# Fitting a minibinder to an acidic surface on a Haloferax methyltransferase domain

This site mixes exposed carboxylates with aromatic rings and a few arginines. A binder has to cover the rings without stripping water from charged groups that it cannot offer a partner. The target is a methyltransferase domain-containing protein from Haloferax, and the binder is a 79-residue minibinder. All structures and binding effects here are computed, not measured.

Target sequence: MPDDALGLAMLDRFRGCLRAPCIYRDGADTGDAHIYEHYLVPSERWPESKWEFVESLRPPVLDVGCGAGQHALAIQDRGEVVAFDVSPNAVRTARARGVESALVGDMFDPPTESGRFETVLANGTQIGLAGSLGDLANLLASLSEYTTDTGELVVDSYDSTRIDSEEFFGYRPDSRTGIARRTFHVEYGDLRGPDLEFLLVSPERLREVASDAGLDVADVSYSAPESSYFKARLR

Starting binder: ESLEDFVLSILKKYEKNIEVKESGNTLTLKVKLDKETSKKLSRLMAQPPNEPFVYEDKNGNNVILILSDSGTLTVTIIR

Structure prediction before any mutation:
């Protein structure tokens, strides 16, 4: 039975410091999980592009896989945010940081009402946890039920057609163009989190999957001209 | 080895090849890395090339790293 290694690391770091190293592991390969840098940097220290992204999100926002609540904290002063994460300790951390509405829940069965959000945000390659193109289409269709008629899904992924090296930790190429995976687990001292596998899709693949879900990809934004990382808006 | 310590070691190792630009409270350092150094940095950052990585250094400065696919490291320090 896997531990809540990542969530406990978030909580410990928020309260003070990590009690042990927190790492990503993929077989013999390891990397620092960068708990503070990934989850806990306060919004006043964000780069301008991150501020611009978060300011573009229209409330009410459903924050799917909210982690330690960084997006919810930044949004909630200007509109309603409902945040949730499967990790009890991530949610505990978000609440301790001041997120007004943070719930333990599963993105395959969101713990809130459908049909009311102008933005459904699944940031951090969360949609890749669907695991296959077909299940991704089902997930996108399901999440779209939480939007208003004018709402949108905001998702992210990595475009494998722009990745030509093995320098991305946990990266697994696929023979199908525009498809890849990222595989690892988190270790925090003696705690071992679940094995994570993220399906990664190019914008072209995302358009195909979105079409199967009855959605259009209205916008694709790469973080930089050469970047494989992109965010997409689906409506 | 921590990401900050490795970045500092890179800056020392490549000292004579660093392109430096300073504007107000911002210092930008740019340097081309060899392939092995670039690979190690990418693994310590745990993300693909061309993505910004943001951290706070030991002096409280906001530091932004961007490692390009070609091995060029840009370090932006905002004091």
């Amino acid at each position: 039975m896997p531990d809540d290694a990542l969530g406990l690391a978030m909580l410990d770091r928020f309260r003070g410091c990590l009690r042990a190293p927190c790492i990503y592991r993929d077989g013999a390969d390891t990397g620092d999980a960068h708990i503070y840098e990934h989850y806990l940097v306060p919004s006043e220290r964000w780069p301008e592009s991150k501020w611009e992204f978060v300011e573009s999100l229209r409330p009410p926002v459903l924050d799917v896989g909210c982690g330690a609540g960084q997006h919810a904290l930044a949004i909630q002063d200007r509109g309603e945010v409902v945040a949730f994460d499967v990790s009890p300790n991530a949610v505990r951390t978000a609440r301790a940081r001041g997120v007004e509405s943070a719930l333990v829940g599963d993105m395959f069965d969101p713990p809130t009402e459908s049909g009311r959000f102008e933005t459904v945000l699944a940031n951090g390659t969360q949609i890749g946890l669907a695991g296959s193109l077909g299940d991704l289409a089902n997930l996108l269709a399901s999440l779209s039920e939480y939007t208003t008629d004018t709402g949108e899904l905001v998702v992210d992924s990595y475009d494998s057609t722009r990745i030509d090296s093995e320098e991305f930790f946990g990266y697994r190429p696929d023979s199908r163009t525009g498809i890849a995976r990222r595989t690892f687990h988190v270790e925090y001292g003696d705690l071992r989190g679940p094995d994570l596998e993220f399906l990664l899709v190019s914008p072209e693949r995302l358009r195909e999957v979105a079409s199967d879900a009855g959605l259009d990809v209205a916008d694709v934004s790469y973080s930089a001209p050469e970047s494989s990382y992109f965010k997409a808006r689906l409506r | 080895e921590s990401l900050e310590d490795f970045v500092l070691s890179i800056l020392k190792k490549y000292e004579k090849n660093i392109e430096v630009k300073e504007s107000g409270n911002t210092l930008t350092l740019k340097v081309k890395l060899d392939k092995e150094t670039s690979k190690k940095l990418s693994r310590l950052m745990a993300q693909p090339p061309n993505e910004p990585f943001v951290y706070e250094d030991k002096n409280g400065n906001n530091v932004i790293l961007i490692l390009s696919d070609s091995g060029t490291l840009t370090v932006t320090i905002i004091r």

Each mutant is made from the best design so far, which I call the baseline, and is compared with it. Mutations are always in the binder.

## Helix 2, the following loop and strand 3

The first mutant is S42→T + R43→I + Q47→M. On helix 2, S42 hydrogen-bonds to the backbone of target E167 and R43 forms a salt bridge with target D29, while Q47 in the loop grazes target F168. The mutant is predicted to bind less tightly than the baseline, and it has no reliable placement on the target. Losing the salt bridge is a plausible cause, but the three mutations cannot be separated.

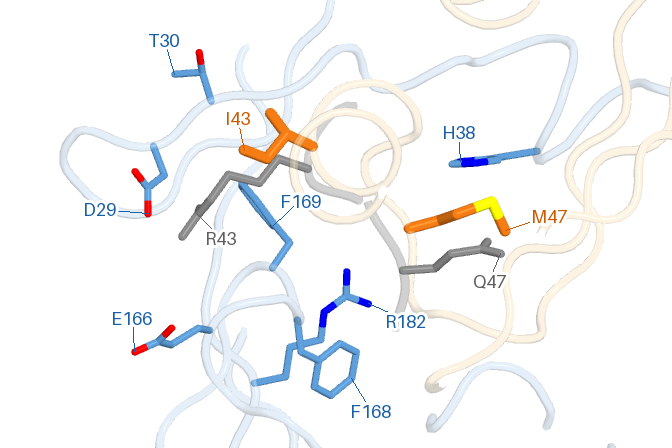
R43→I and Q47→M near target D29, E166 and F168, with old side chains gray, new ones orange and target residues blue. Dashes in these pictures mark polar contacts in a single prediction; the discussion ignores those that don't recur across predictions.

E56→K reverses a charge on strand 3, where the glutamate lies against target R45 and forms a salt bridge with it. Versus the baseline, it is predicted to bind worse, with no trustworthy bound structure. The likely reason is that an attraction becomes a repulsion: the target is acidic overall, but this patch is positive.

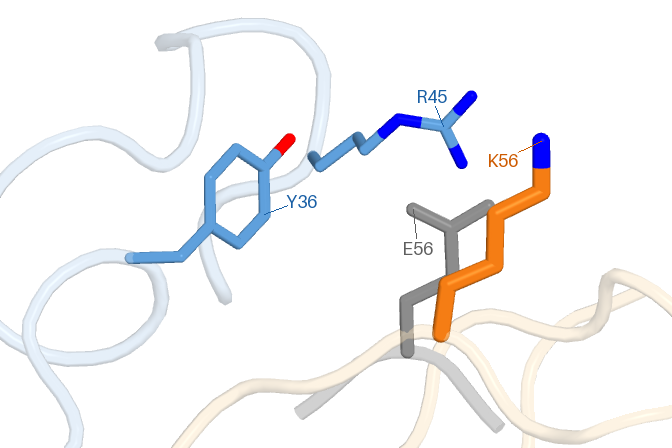
E56→K beside target Y36 and R45.

Also on strand 3, F53 rests against target H34 and E37. If the binder is given F53→L, it is expected to bind worse. The leucine's contacts are uncertain, but a smaller, branched side chain probably cannot replace the broad face of a ring.

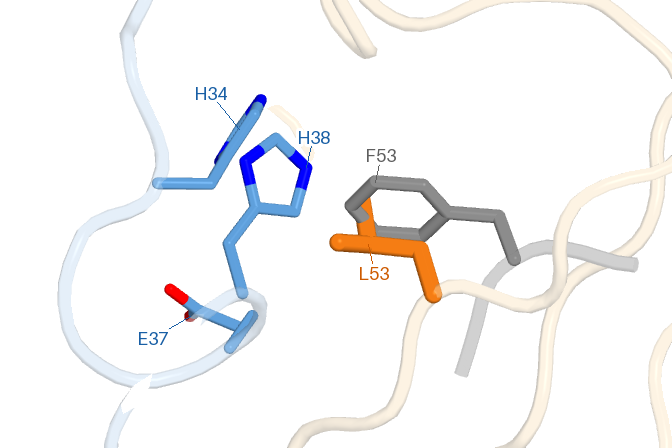
F53→L with target H34, E37 and H38.

P48→V changes the loop proline that sits against target Y158 and F168. Binding drops, per the model, and no dependable arrangement emerges. Proline both restrains a backbone and fits well against aromatic faces, so valine may give up shape and packing together.

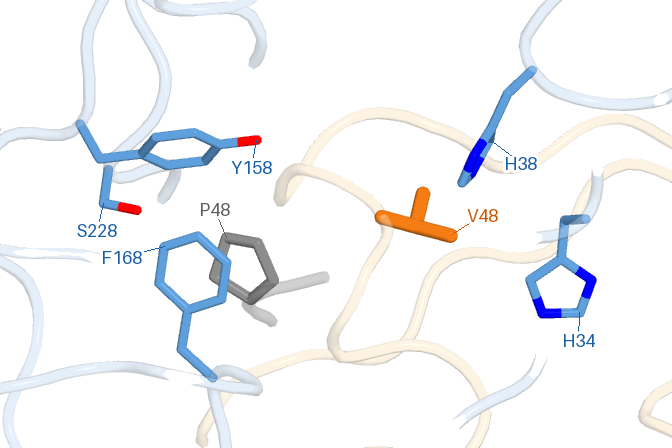
P48→V, overlaid on the baseline's pose, near target Y158 and F168.

F53→I puts a β-branched side chain in place of the ring that meets target H34 and E37. When it is introduced, the predicted complex is far weaker and its geometry is unresolved. Together with the leucine result, this suggests that hydrophobicity alone is not enough here.

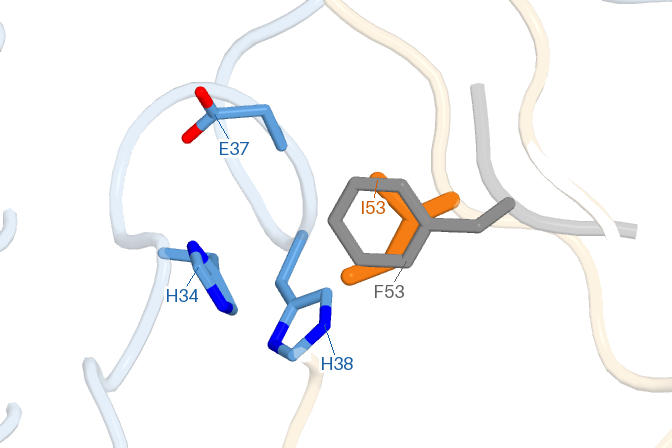
F53→I with target H34, E37 and H38.

N50→G removes a loop side chain that hydrogen-bonds to the backbone of target E226 and leans on target E226 and S227. The mutant is computed to bind about as tightly as the baseline and is not kept. The glycine backbone makes a hydrogen bond to target S223, which may offset the loss.

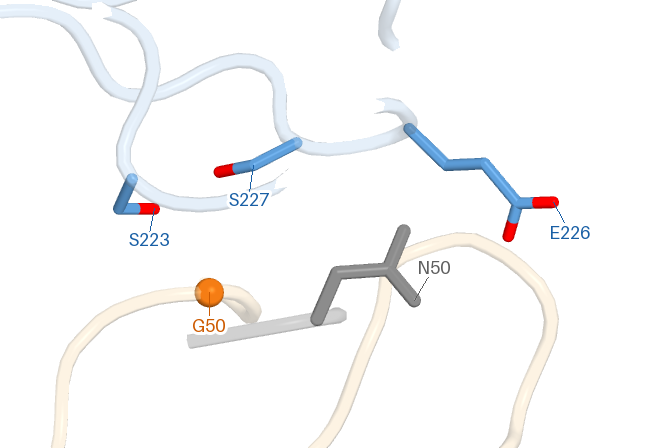
N50→G beside target S223, E226 and S227.

## Strand 4 and the central loop

N61→L alters a strand 4 residue that only brushes target R45. Versus the baseline, it binds about equally well in the prediction, so asparagine stays. The leucine finds no lasting contact with the target, and apparently little is lost or gained.

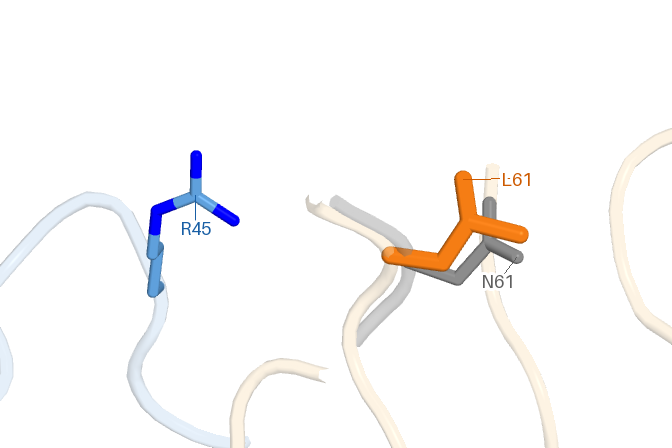
N61→L near target R45.

P48→M offers target Y158 and F168 a long, flexible side chain in place of the proline ring they touch. Given this mutation, the binder is expected to bind worse, and it cannot be placed with confidence. Since valine also falls short, proline's compact, rigid shape is probably what matters.

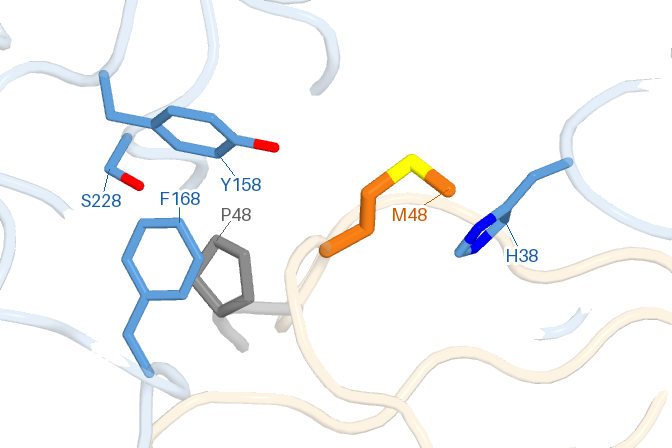
P48→M, overlaid on the baseline's pose, near target Y158 and F168.

N61→W puts an indole where asparagine skims target R45. Binding rises sharply, per the model, and this mutant becomes the baseline. The tryptophan still only skims that arginine, while elsewhere binder P52 settles against target A224. These contacts do not explain so large a gain; an indirect effect on the binder's fold or seating is possible.

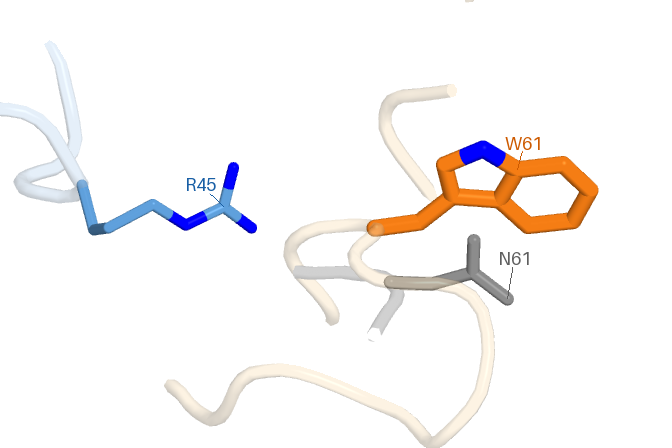
N61→W near target R45.

Next is A46→L + V54→I + I66→F. In the baseline, A46 in the loop makes a backbone hydrogen bond to target R182, V54 on strand 3 lightly touches target E37, and I66 on strand 4 has no persistent target contact. When the three are introduced, the modelled complex is tighter, and all are carried forward.

L46 keeps the backbone bond and nestles among target Y24, A33, H34 and F169. I54 meets target P47, and F66 stays out of the interface. Elsewhere, binder K39 gains a salt bridge with target E166 and binder E51 a hydrogen bond to the backbone of target Y229. The P52 contact disappears, as does the bond from binder G60 to target R45. Filling an aromatic pocket with leucine is an appealing explanation, but this mutant does not isolate it.

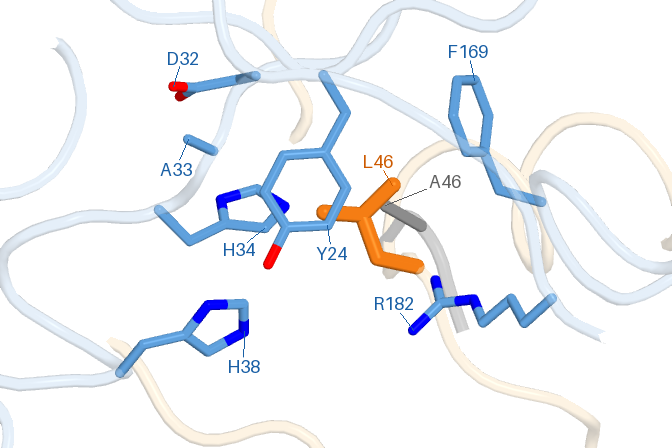
A46→L among target Y24, A33, H34, F169 and R182.

D69→N neutralizes a residue in a later loop that sits close to the like charge of target E226. The mutant is predicted to bind about as tightly as the baseline and is set aside. N69 hardly reaches the glutamate, and binder N50 picks up contact with target S227. The repulsion may be too well screened by water to cost much.

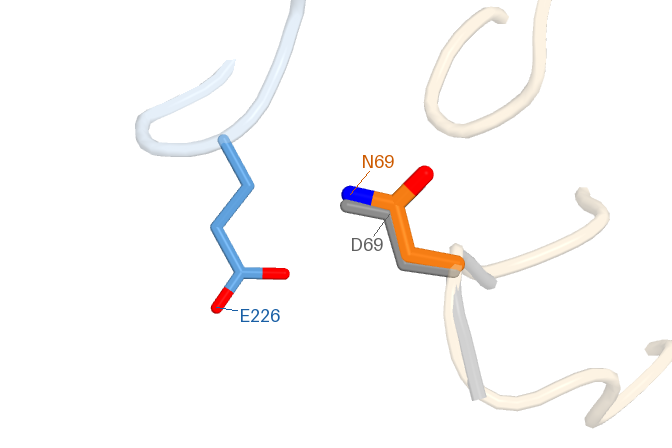
D69→N beside target E226.

## Helix 2 and the loop contacts

L44→M changes a helix 2 residue whose contact with target H34 is a backbone hydrogen bond. Versus the baseline, it is predicted to bind better, and it is kept. Methionine makes the same bond and no new contact, so the interface does not explain the gain. Packing within the binder is one possibility.

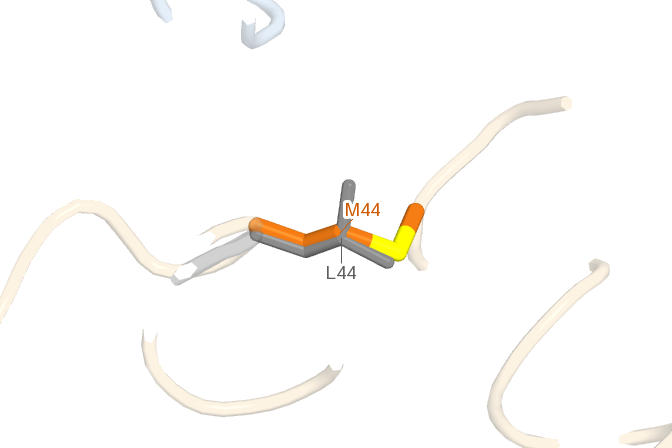
L44→M, with no target residue close enough to be drawn.

K39→M + L46→F + F53→R changes the lysine lying against target E166, the leucine in the pocket around target Y24 and F169, and the ring against target H34 and E37. With this set, the binder is expected to bind far worse, and no credible complex results. Phenylalanine may crowd the pocket, and the earlier replacements of F53 make its loss a suspect, but no single mutation can be blamed.

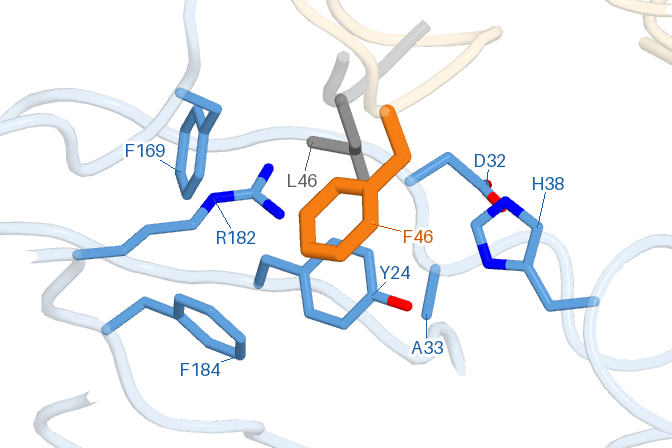
L46→F among target Y24, A33, F169 and R182.

N50→G is now tried on the current baseline, where the asparagine touches target E226 and hydrogen-bonds to its backbone. Predicted binding drops. This time glycine only grazes target S223, A224 and S227, without the backbone bond it made before, and binder D69 comes up against target E226. The missing compensation may be why a mutation that is neutral in one background is costly in another.

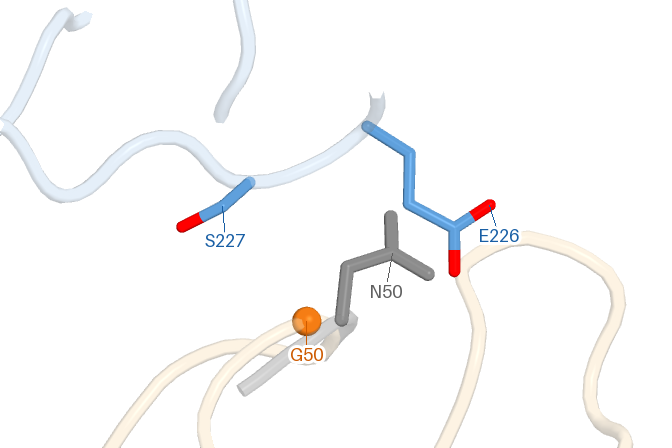
N50→G beside target E226 and S227.

K39→R + L46→G + D69→N alters the lysine against target E166, the leucine among target Y24, A33, H34 and F169, and the aspartate near target E226. When these are introduced, the computed complex is far weaker. R39 forms a salt bridge with target E166, N69 brushes target E226, and binder S42 loses its packing against target E167. G46 retains the backbone bond to target R182 but leaves the pocket empty. Because D69→N alone makes little difference on an earlier baseline, the vacant pocket and a looser loop are the leading suspects, though neither is isolated.

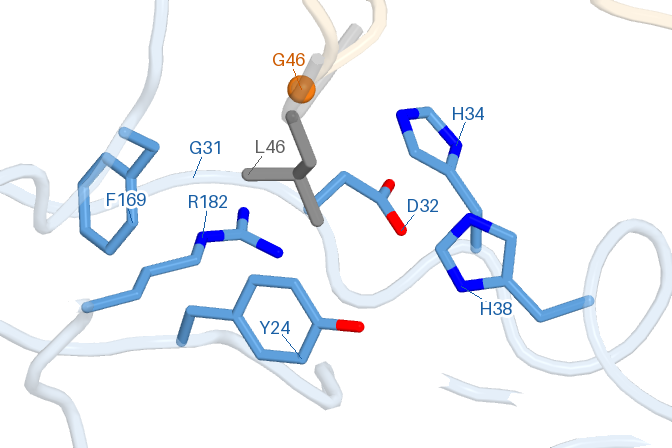
L46→G among target Y24, H34, F169 and R182.

S38→K lengthens a helix 2 residue that has no regular contact with the target. The mutant is modelled to bind about as tightly as the baseline and is not adopted. The lysine does reach target E167 and forms a salt bridge. An exposed ion pair may only just repay the cost of shedding water and ordering a flexible side chain.

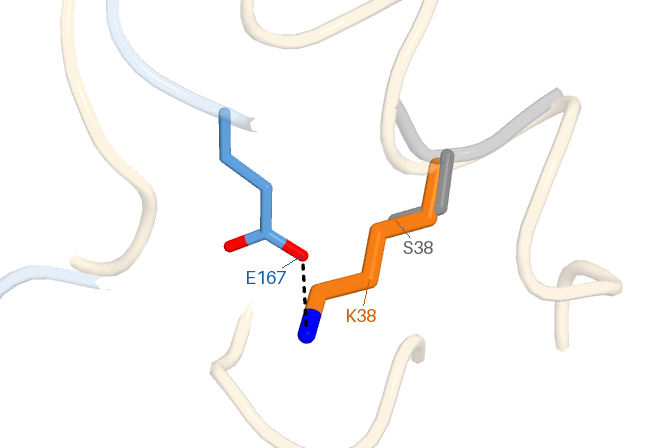
S38→K beside target E167.

M45→R puts a charge at the end of helix 2, where methionine just reaches target H34. Versus the baseline, it is predicted to bind worse. The arginine touches that histidine no more closely. Binder E51 gains a hydrogen bond to the backbone of target S228, but binder S42 loses its hydrogen bond to target E167 and binder R43 its packing there. The helix may be shifting away from its seat.

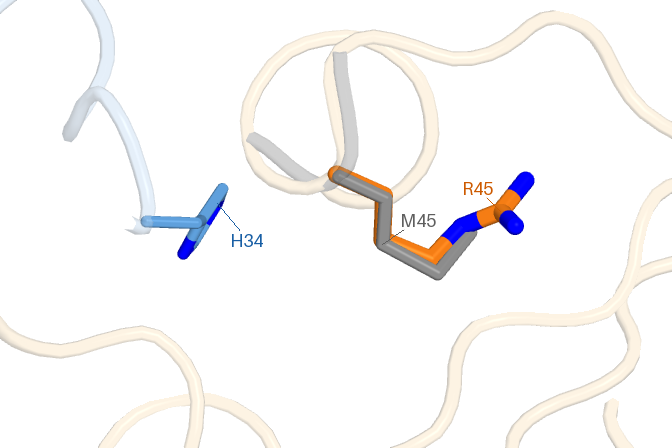
Binder M45→R near target H34.

## The whole interface

The best design overall is the L44→M mutant, which carries L44→M + A46→L + V54→I + N61→W + I66→F. It is predicted to bind far better than the start, and its interface is modelled with confidence.

Final binder: ESLEDFVLSILKKYEKNIEVKESGNTLTLKVKLDKETSKKLSRMMLQPPNEPFIYEDKNGWNVILFLSDSGTLTVTIIR

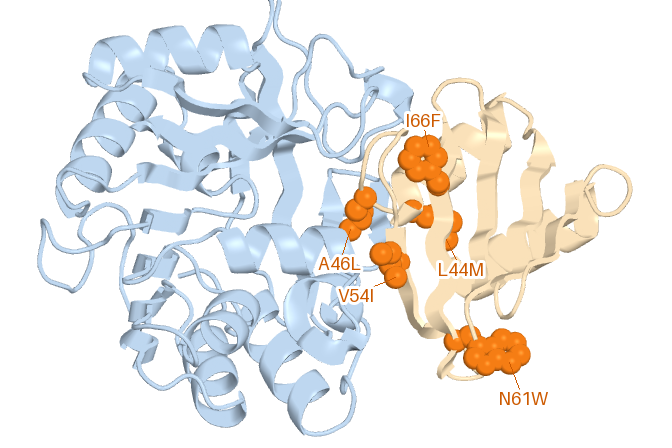
The final complex, with the target pale blue, the binder pale orange and side chains that differ from the start as orange spheres.

The predictions favor closely fitted nonpolar side chains at the center: leucine at binder position 46 for the pocket around target Y24 and F169, proline at 48 against target Y158 and F168, and phenylalanine at 53 against target H34 and E37. They also favor tryptophan at 61 and methionine at 44, for reasons the contacts do not reveal. L46, I54 and F66 improve the prediction as a group, so their individual shares are unknown.

Around that center, the favored design matches polar partners locally. Binder R43 pairs with target D29 and binder E56 with target R45. Binder S42 and N50 hydrogen-bond to the target backbone, and binder E51 to target S223 and S227.

The predictions argue against aliphatic replacements for F53, giving up the proline at 48, reversing the charge at 56 and, less certainly, glycine or phenylalanine at 46. Glycine at 50 is risky because its effect depends on the background. Adding positive charge simply because the target is acidic brings no predicted benefit at binder position 38 and a penalty at 45.